# Nanobody mutations at a helical surface of adenosylmethionine decarboxylase

Target, adenosylmethionine decarboxylase from Bacteroidota: MSYQPGKHLIATLNTAHTANLQKYELCKELIDQLIQEHQLQKLGEVYHNFSPAGFTAVVCLSESHLSLHTWPEYGKVNLDIYLSNFQRSNDGAVQQIFDALQSFFVGDIVHSQTIIR

Starting nanobody (VHH): EVQLVESGGGVVQPGRSLRLSCAASGFKFHLLPNHWVRQAPGKGLEWIGNINSAGETLYNPSLKSLVTISRDDSTNTLYLQMNSLRAEDTAIYYCARIGGNSSDVLIYLRAFDSWGKGTLVTVSS

This is the structural model for those sequences.
């Protein structure tokens, strides 16, 4: 089986609605739902709430990873989504997961870059 | 798996009000934007409006004064309140979870997201 490049999406969101940037619990609920809906396999994860607010997360998937970091004091979220195309195409899933997270954070894109790797 | 079930349709007289409900299983409405759309007989899909994760609503400008979208997070239920119903409001009404942040009709068609089976509203004089 030949190597198939995957889609790696990196983005920064800006939002005036900082409630969902404060703690990871609701974001984790959404990410777990997206993992299940896209038939991805979670291998491990780290979520950490900062004091007094903000969180960071890294989710390890059998088909690569997802990470994010929130900055409530600046209304910013950094996102990183990479899914491999080993046994199936996941390019659509990368975009759909990003769109869902953007909607969850009520965010506008400040920067976005897609790398094929 | 994600399921959406609309209810509350029926036959109503012009000028009356009706509230439609959408019950969800397999996901929670407050995490993502949720939409109401309708399809009148012989017509294409018409977007009614949405409610986002922050609870903010956005409506089709032609319907804005006639409809209100709300949700009850404790029951995981989405609502569409319609007032001053007219014969032209006869349609099948659908609730939809659409991935992403767009109300574009093409996204409804492409997303392969969750749709209910619809509930028929007939406005007859």
């Amino acid at each position: 089986m030949s190597y198939q490049p995957g889609k790696h999406l990196i983005a920064t969101l800006n939002t005036a609605h900082t409630a969902n940037l404060q703690k990871y619990e609701l974001c984790k609920e959404l990410i777990d739902q997206l993992i299940q809906e896209h038939q991805l396999q979670k291998l491990g994860e780290v979520y950490h709430n900062f004091s007094p607010a903000g969180f960071t997360a890294v989710v390890c998937l059998s088909e690569s990873h997802l990470s994010l970091h929130t900055w409530p004091e600046y209304g910013k979220v950094n996102l990183d989504i990479y899914l491999s195309n080993f046994q199936r195409s996941n390019d659509g899933a990368v975009q759909q997961i990003f769109d869902a997270l953007q909607s969850f954070f009520v965010g506008d894109i400040v920067h976005s870059q897609t790398i094929i790797r | 798996e994600v399921q959406l079930v609309e209810s509350g349709g029926g036959v109503v007289q012009p000028g009356r009000s009706l509230r439609l409900s959408c019950a969800a299983s397999g996901f929670k409405f407050h995490l993502l934007p949720n939409h109401w759309v309708r399809q009148a007989p012989g017509k294409g899909l018409e977007w009614i409006g949405n409610i986002n994760s922050a609870g903010e609503t956005l409506y089709n400008p032609s319907l804005k004064s006639l409809v209100t979208i709300s949700r009850d997070d404790s029951t995981n239920t989405l609502y569409l309140q319609m007032n001053s119903l007219r014969a032209e409001d006869t349609a099948i009404y659908y609730c939809a979870r659409i991935g992403g942040n767009s109300s574009d009709v093409l996204i409804y068609l492409r997303a392969f997201d969750s749709w209910g089976k619809g509930t028929l509203v007939t406005v007859s004089s």

The site lay mainly on the target's helical stretches around L30 and S103, with loop residues H17 and V106 alongside. The binder's CDR1 rested against both stretches, CDR2 met target H17, S103 and F104, and CDR3 reached target E37 and S103. Numbering is sequential along each chain and follows no antibody scheme. Every structure and binding effect described here was predicted by computation, not measured.

## 1. N52→G

The CDR2 mutation N52→G scored about level with the starting design, which remained the incumbent. Glycine gave up a faint contact with target V106. Nearby, binder S53 traded its hydrogen bonds to the target backbone for bonding to target N20, which may have compensated.

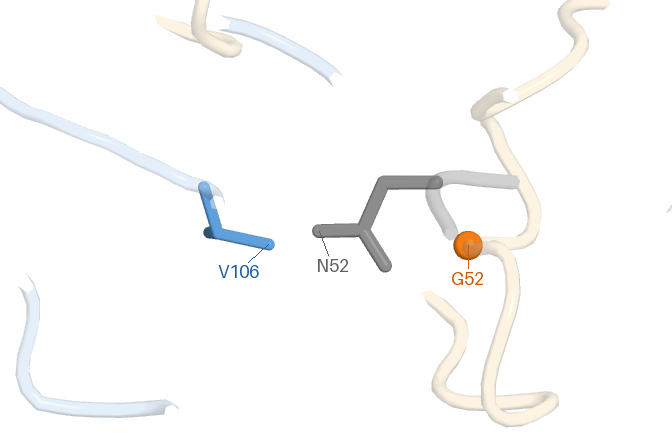
N52→G beside target V106, with the old side chain in gray, the new residue in orange and the target in blue. In every panel, a dashed line is a polar contact in that particular model; only those that persist from model to model count as bonds in the text.

## 2. S53→P

S53→P in CDR2 was favored by the calculation and became the incumbent. Serine had hydrogen-bonded to the backbone of target S103 and F104, whereas proline lay against those residues and V106. A compact, rigid, nonpolar ring apparently suited this patch better than a hydroxyl.

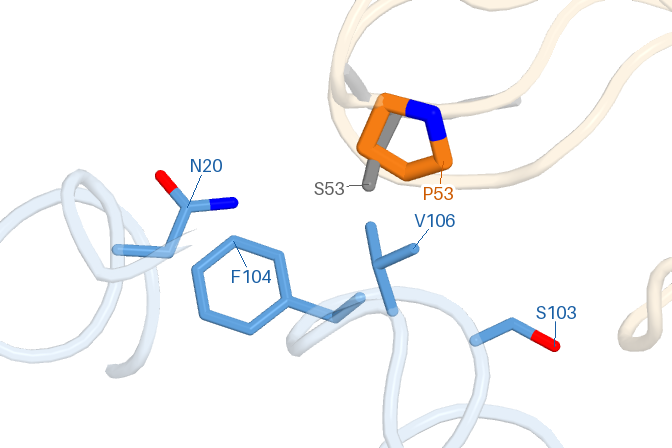
S53→P with target N20, S103, F104 and V106.

## 3. K28→F

K28→F in CDR1 scored far below the incumbent. Lysine had rested against target E29 and formed a salt bridge that phenylalanine cannot make. The mutant could not be placed reliably on the target, so blaming the lost charge remains an inference.

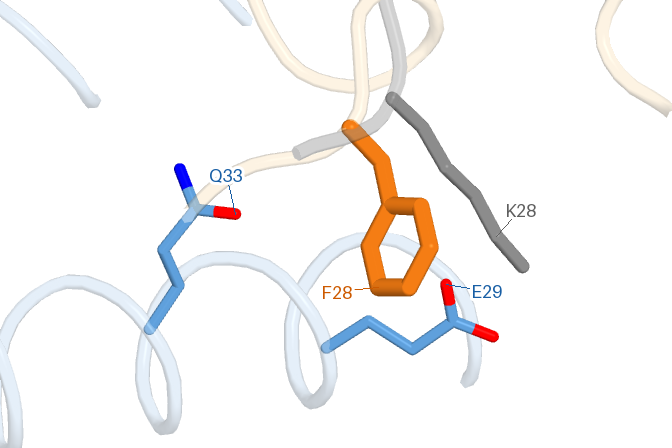
K28→F with target E29 and Q33.

## 4. L32→F and G100→S

Together, L32→F in CDR1 and G100→S in CDR3 gave higher predicted affinity, and both were carried forward. Leucine had touched target L30 and A100, while the larger ring spanned target L30, Q33 and L34. The new serine only grazed target S103. Binder N101 gained packing against that residue, although binder F27, K28 and P53 each lost some. Aromatic coverage of the helix was a plausible cause, but neither mutation was tested alone.

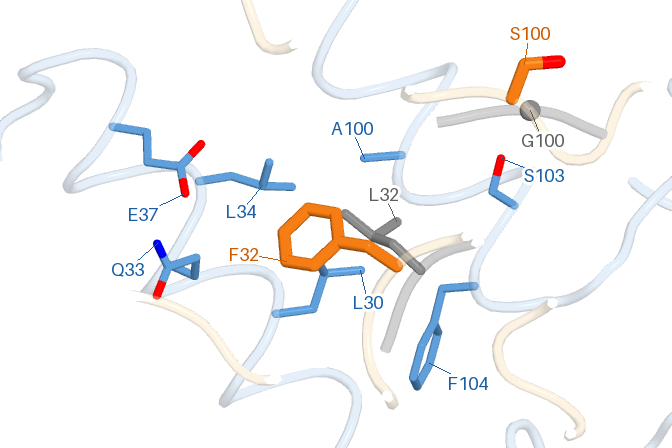
L32→F and G100→S with target residues including L30, Q33, L34, A100 and S103.

## 5. N101→L

N101→L in CDR3 left predicted affinity essentially unchanged and was not kept. Leucine still leaned on target S103 without asparagine's hydrogen bond to its backbone, suggesting that the amide was dispensable.

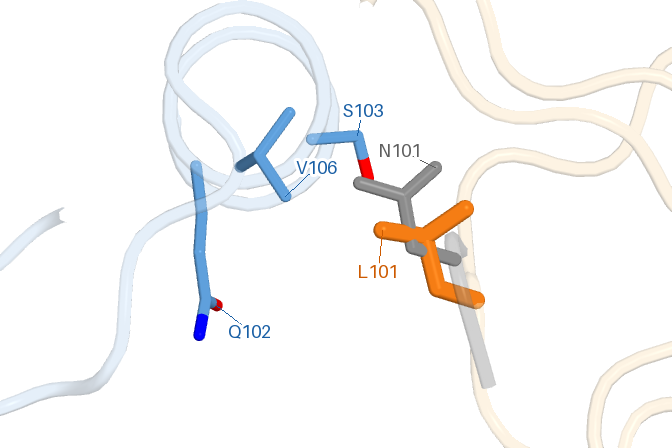
N101→L with target Q102, S103 and V106.

## 6. A111→I

The calculation disfavored A111→I in CDR3. Alanine had brushed target Q96, and the bulkier isoleucine found no lasting partner. So small a contact change did not explain the result.

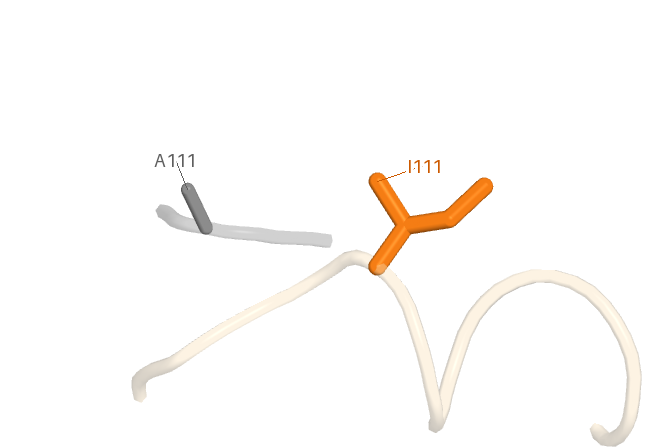
A111→I, with the old binder superimposed on the new pose and no target residue near enough to draw.

## 7. L31→Y and F112→L

Combining L31→Y in CDR1 with F112→L in CDR3 was expected to hurt severely. Binder L31 had nestled among target L26, E29, L30 and F104, and binder F112 had touched target Q96. No dependable pose emerged. Tyrosine may have been too large or polar for the leucine's mostly hydrophobic niche, though this mutant alone could not separate the two changes.

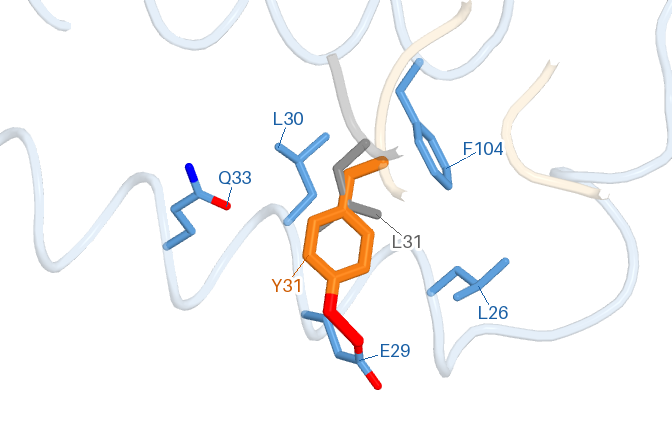
L31→Y with target L26, E29, L30, Q33 and F104.

## 8. H30→K

H30→K in CDR1 roughly matched the incumbent and did not replace it. Histidine had skimmed target L26 and E29. Lysine settled against L26 but formed no salt bridge with E29, so its charge apparently went unused.

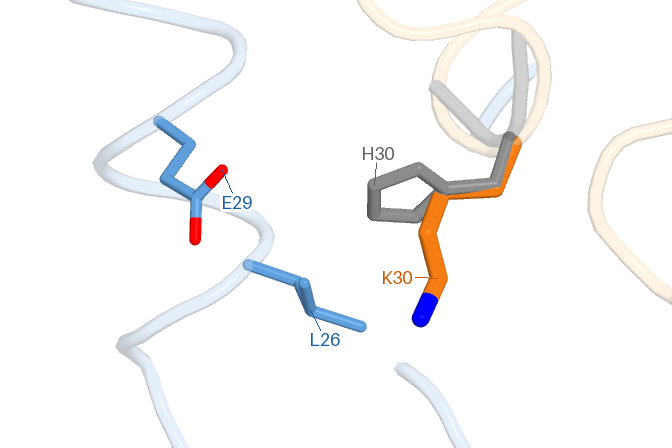
H30→K with target L26 and E29.

## 9. F32→L and N52→D

Predicted affinity was much lower with F32→L in CDR1 and N52→D in CDR2. Leucine returned to target L30 and A100, abandoning Q33 and L34, and aspartate loosened the contact with target V106. Binder E56 also lost its hydrogen bond to target H17, and binder N101 its packing against target S103. Both the smaller side chain and a charge beside nonpolar valine could have contributed.

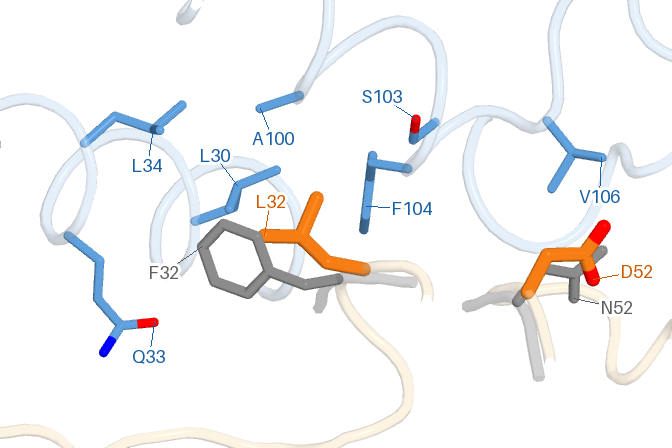
F32→L and N52→D with target residues including L30, Q33, L34, A100 and V106.

## 10. P53→D and A111→S

P53→D in CDR2 with A111→S in CDR3 was strongly disfavored, and the mutant's placement was uncertain. Proline had covered target S103 and F104, while alanine had scarcely reached target Q96. The cost of burying a carboxylate against phenylalanine seemed the likelier cause, although the serine could not be excluded.

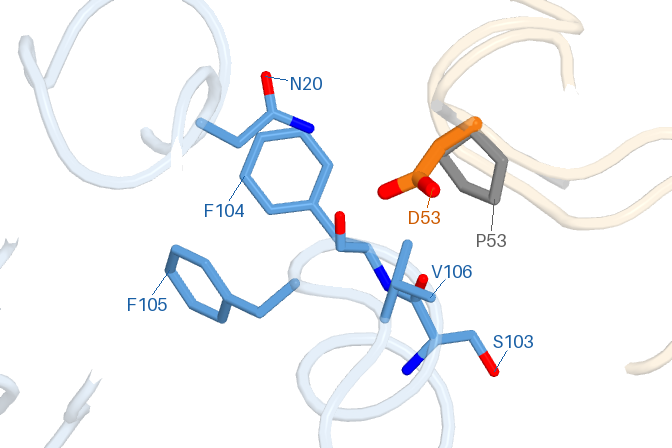
P53→D, overlaid on the earlier design's pose, with target N20, S103, F104, F105 and V106.

## 11. F112→L

Alone, F112→L was about neutral in the calculation and was not retained. Contact with target Q96 disappeared, and binder D113 came near the like-charged target E37, without evident penalty. This pointed to L31→Y as the main liability in mutant 7.

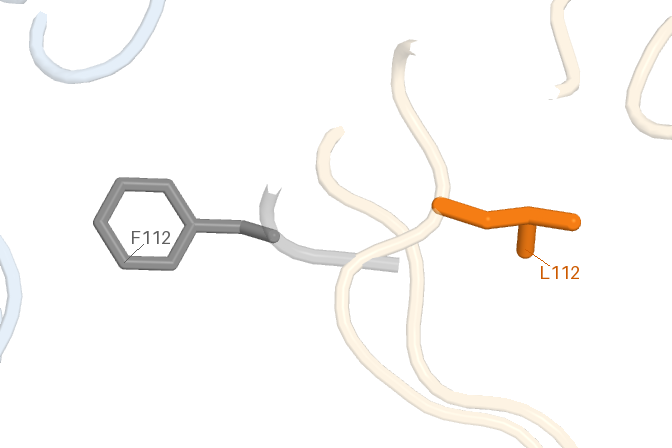
F112→L, with the old binder superimposed on the new pose and no target residue within drawing range.

## 12. A54→T

A54→T in CDR2 scored on a par with the incumbent, which stayed. The residue's contact shifted from target H17 to V106, while binder L31 lost touch with target F104. The gain and losses appeared to cancel.

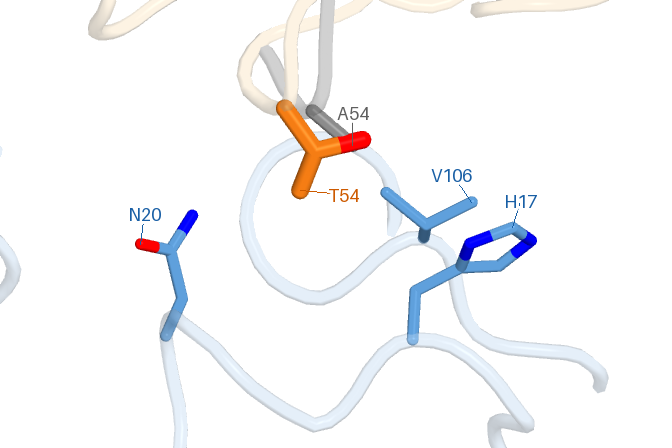
A54→T with target H17, N20 and V106.

## 13. G99→Y

G99→Y in CDR3 scored above the incumbent and replaced it. Glycine had made only glancing contact with target D99 and S103. Tyrosine packed against target L34, Q96 and A100 and hydrogen-bonded to target E37 and H38, while its backbone bonded to target S103. It probably filled vacant space between the helices, with the ring supplying packing and the hydroxyl finding polar partners.

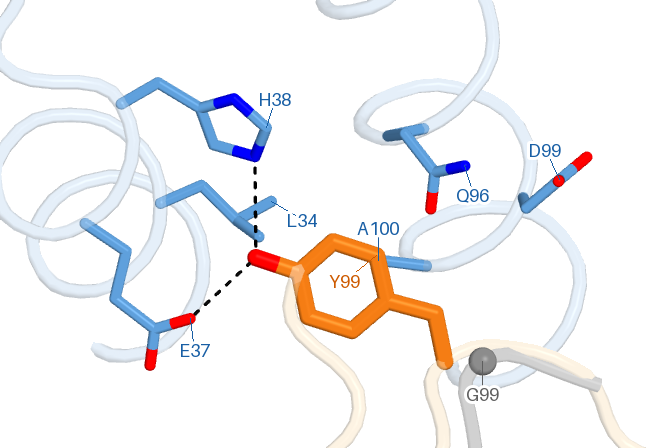
G99→Y with target L34, E37, H38, Q96, D99 and A100.

## 14. F27→V and L31→W

The CDR1 pair F27→V and L31→W scored far below the new incumbent and yielded no trustworthy pose. Binder F27 had been marginal, just reaching target Q33, whereas binder L31 sat among target L26, E29, L30 and F104. Overcrowding by tryptophan would echo mutant 7, though neither mutation was isolated.

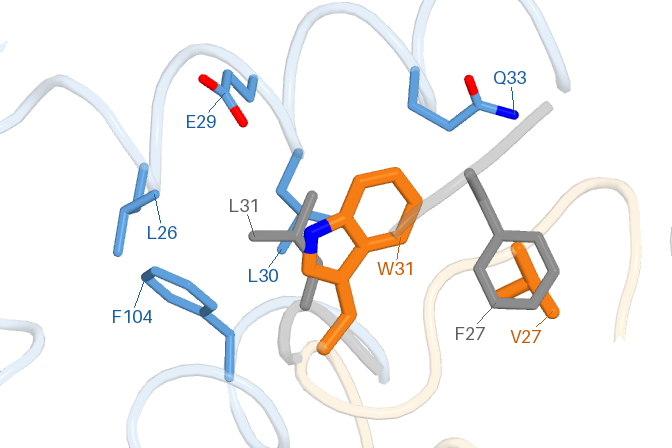
L31→W and F27→V with target L26, E29, L30, Q33 and F104.

## 15. I107→G and Y108→N

I107→G with Y108→N was expected neither to help nor to hurt, and was not adopted. These CDR3 positions had no persistent target contact before or after, which probably explained why bulky side chains could be spared.

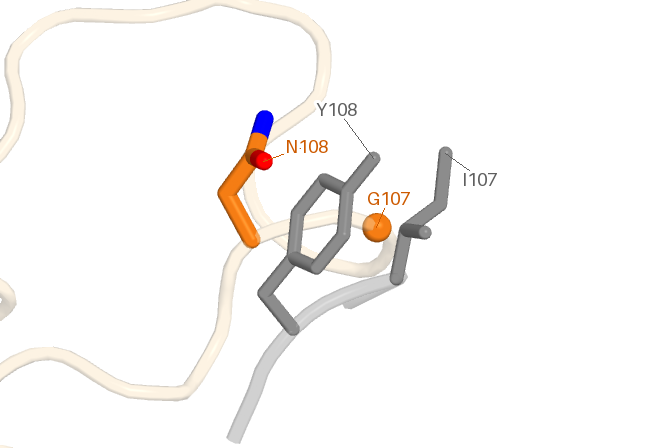
I107→G and Y108→N, with no target residue close enough to show.

## 16. P53→Y

P53→Y in CDR2 lowered predicted affinity sharply. Tyrosine lay against target N20 and V106 instead of S103 and F104. Binder N101 lost its hydrogen bond and packing with target S103, and binder F112 lost target E37, although binder Y99 gained contact with target D99. The large ring seemingly could not occupy proline's place and disturbed CDR3 as well.

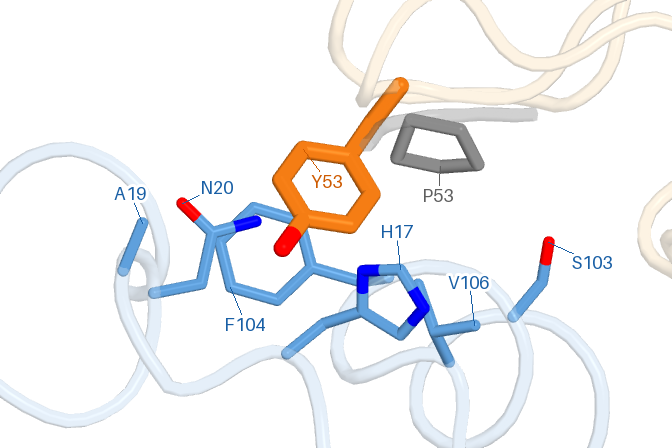
P53→Y with target H17, A19, N20, S103, F104 and V106.

## 17. L31→V and F112→L

L31→V in CDR1 with F112→L in CDR3 was disfavored by the calculation. The shorter valine kept target L30 and F104 but no longer reached L26 or E29. Leucine at 112 gave up target E37, H38 and Q96. F112→L had been neutral earlier, but the phenylalanine was more extensively engaged in this incumbent, so either mutation could have mattered.

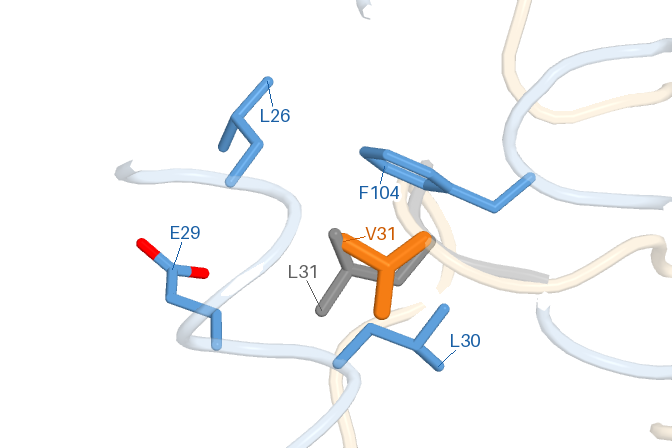
L31→V with target L26, E29, L30 and F104.

## The final design and what the target wants

The best design was mutant 13, carrying L32→F, S53→P, G99→Y and G100→S. It scored far above the start, and its interface was predicted with confidence.

Final sequence: EVQLVESGGGVVQPGRSLRLSCAASGFKFHLFPNHWVRQAPGKGLEWIGNINPAGETLYNPSLKSLVTISRDDSTNTLYLQMNSLRAEDTAIYYCARIYSNSSDVLIYLRAFDSWGKGTLVTVSS

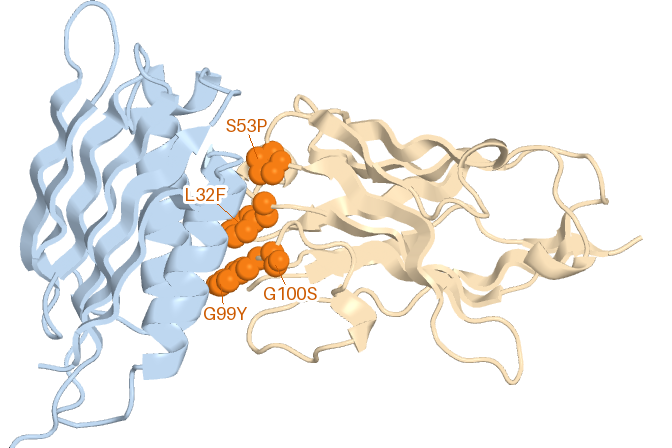
The whole final complex, with the target in pale blue, the binder in pale orange and side chains that differ from the start as orange spheres.

The predictions favored nonpolar packing matched to the available space. On the binder, that meant leucine at 31 against target L26, L30 and F104, phenylalanine at 32 (introduced with serine at 100) along target L30 and Q33, and compact proline at 53 over target S103 and F104. Tyrosine at 99 linked the helical stretches through both packing and hydrogen bonds. Around this core, binder R97 paired with target E37 and binder E56 with target H17, though neither was mutated.

The substitutions tried at binder positions 30, 54, 101, 107 and 108 made little computed difference. The calculation disfavored phenylalanine in place of K28, isoleucine at 111 and tyrosine at 53. On the less direct evidence of double mutants, it also argued against aromatic or shorter residues at 31 and aspartate at 52 or 53. Added bulk was favored where it appeared to fill open space, and disfavored where a smaller side chain already fitted closely.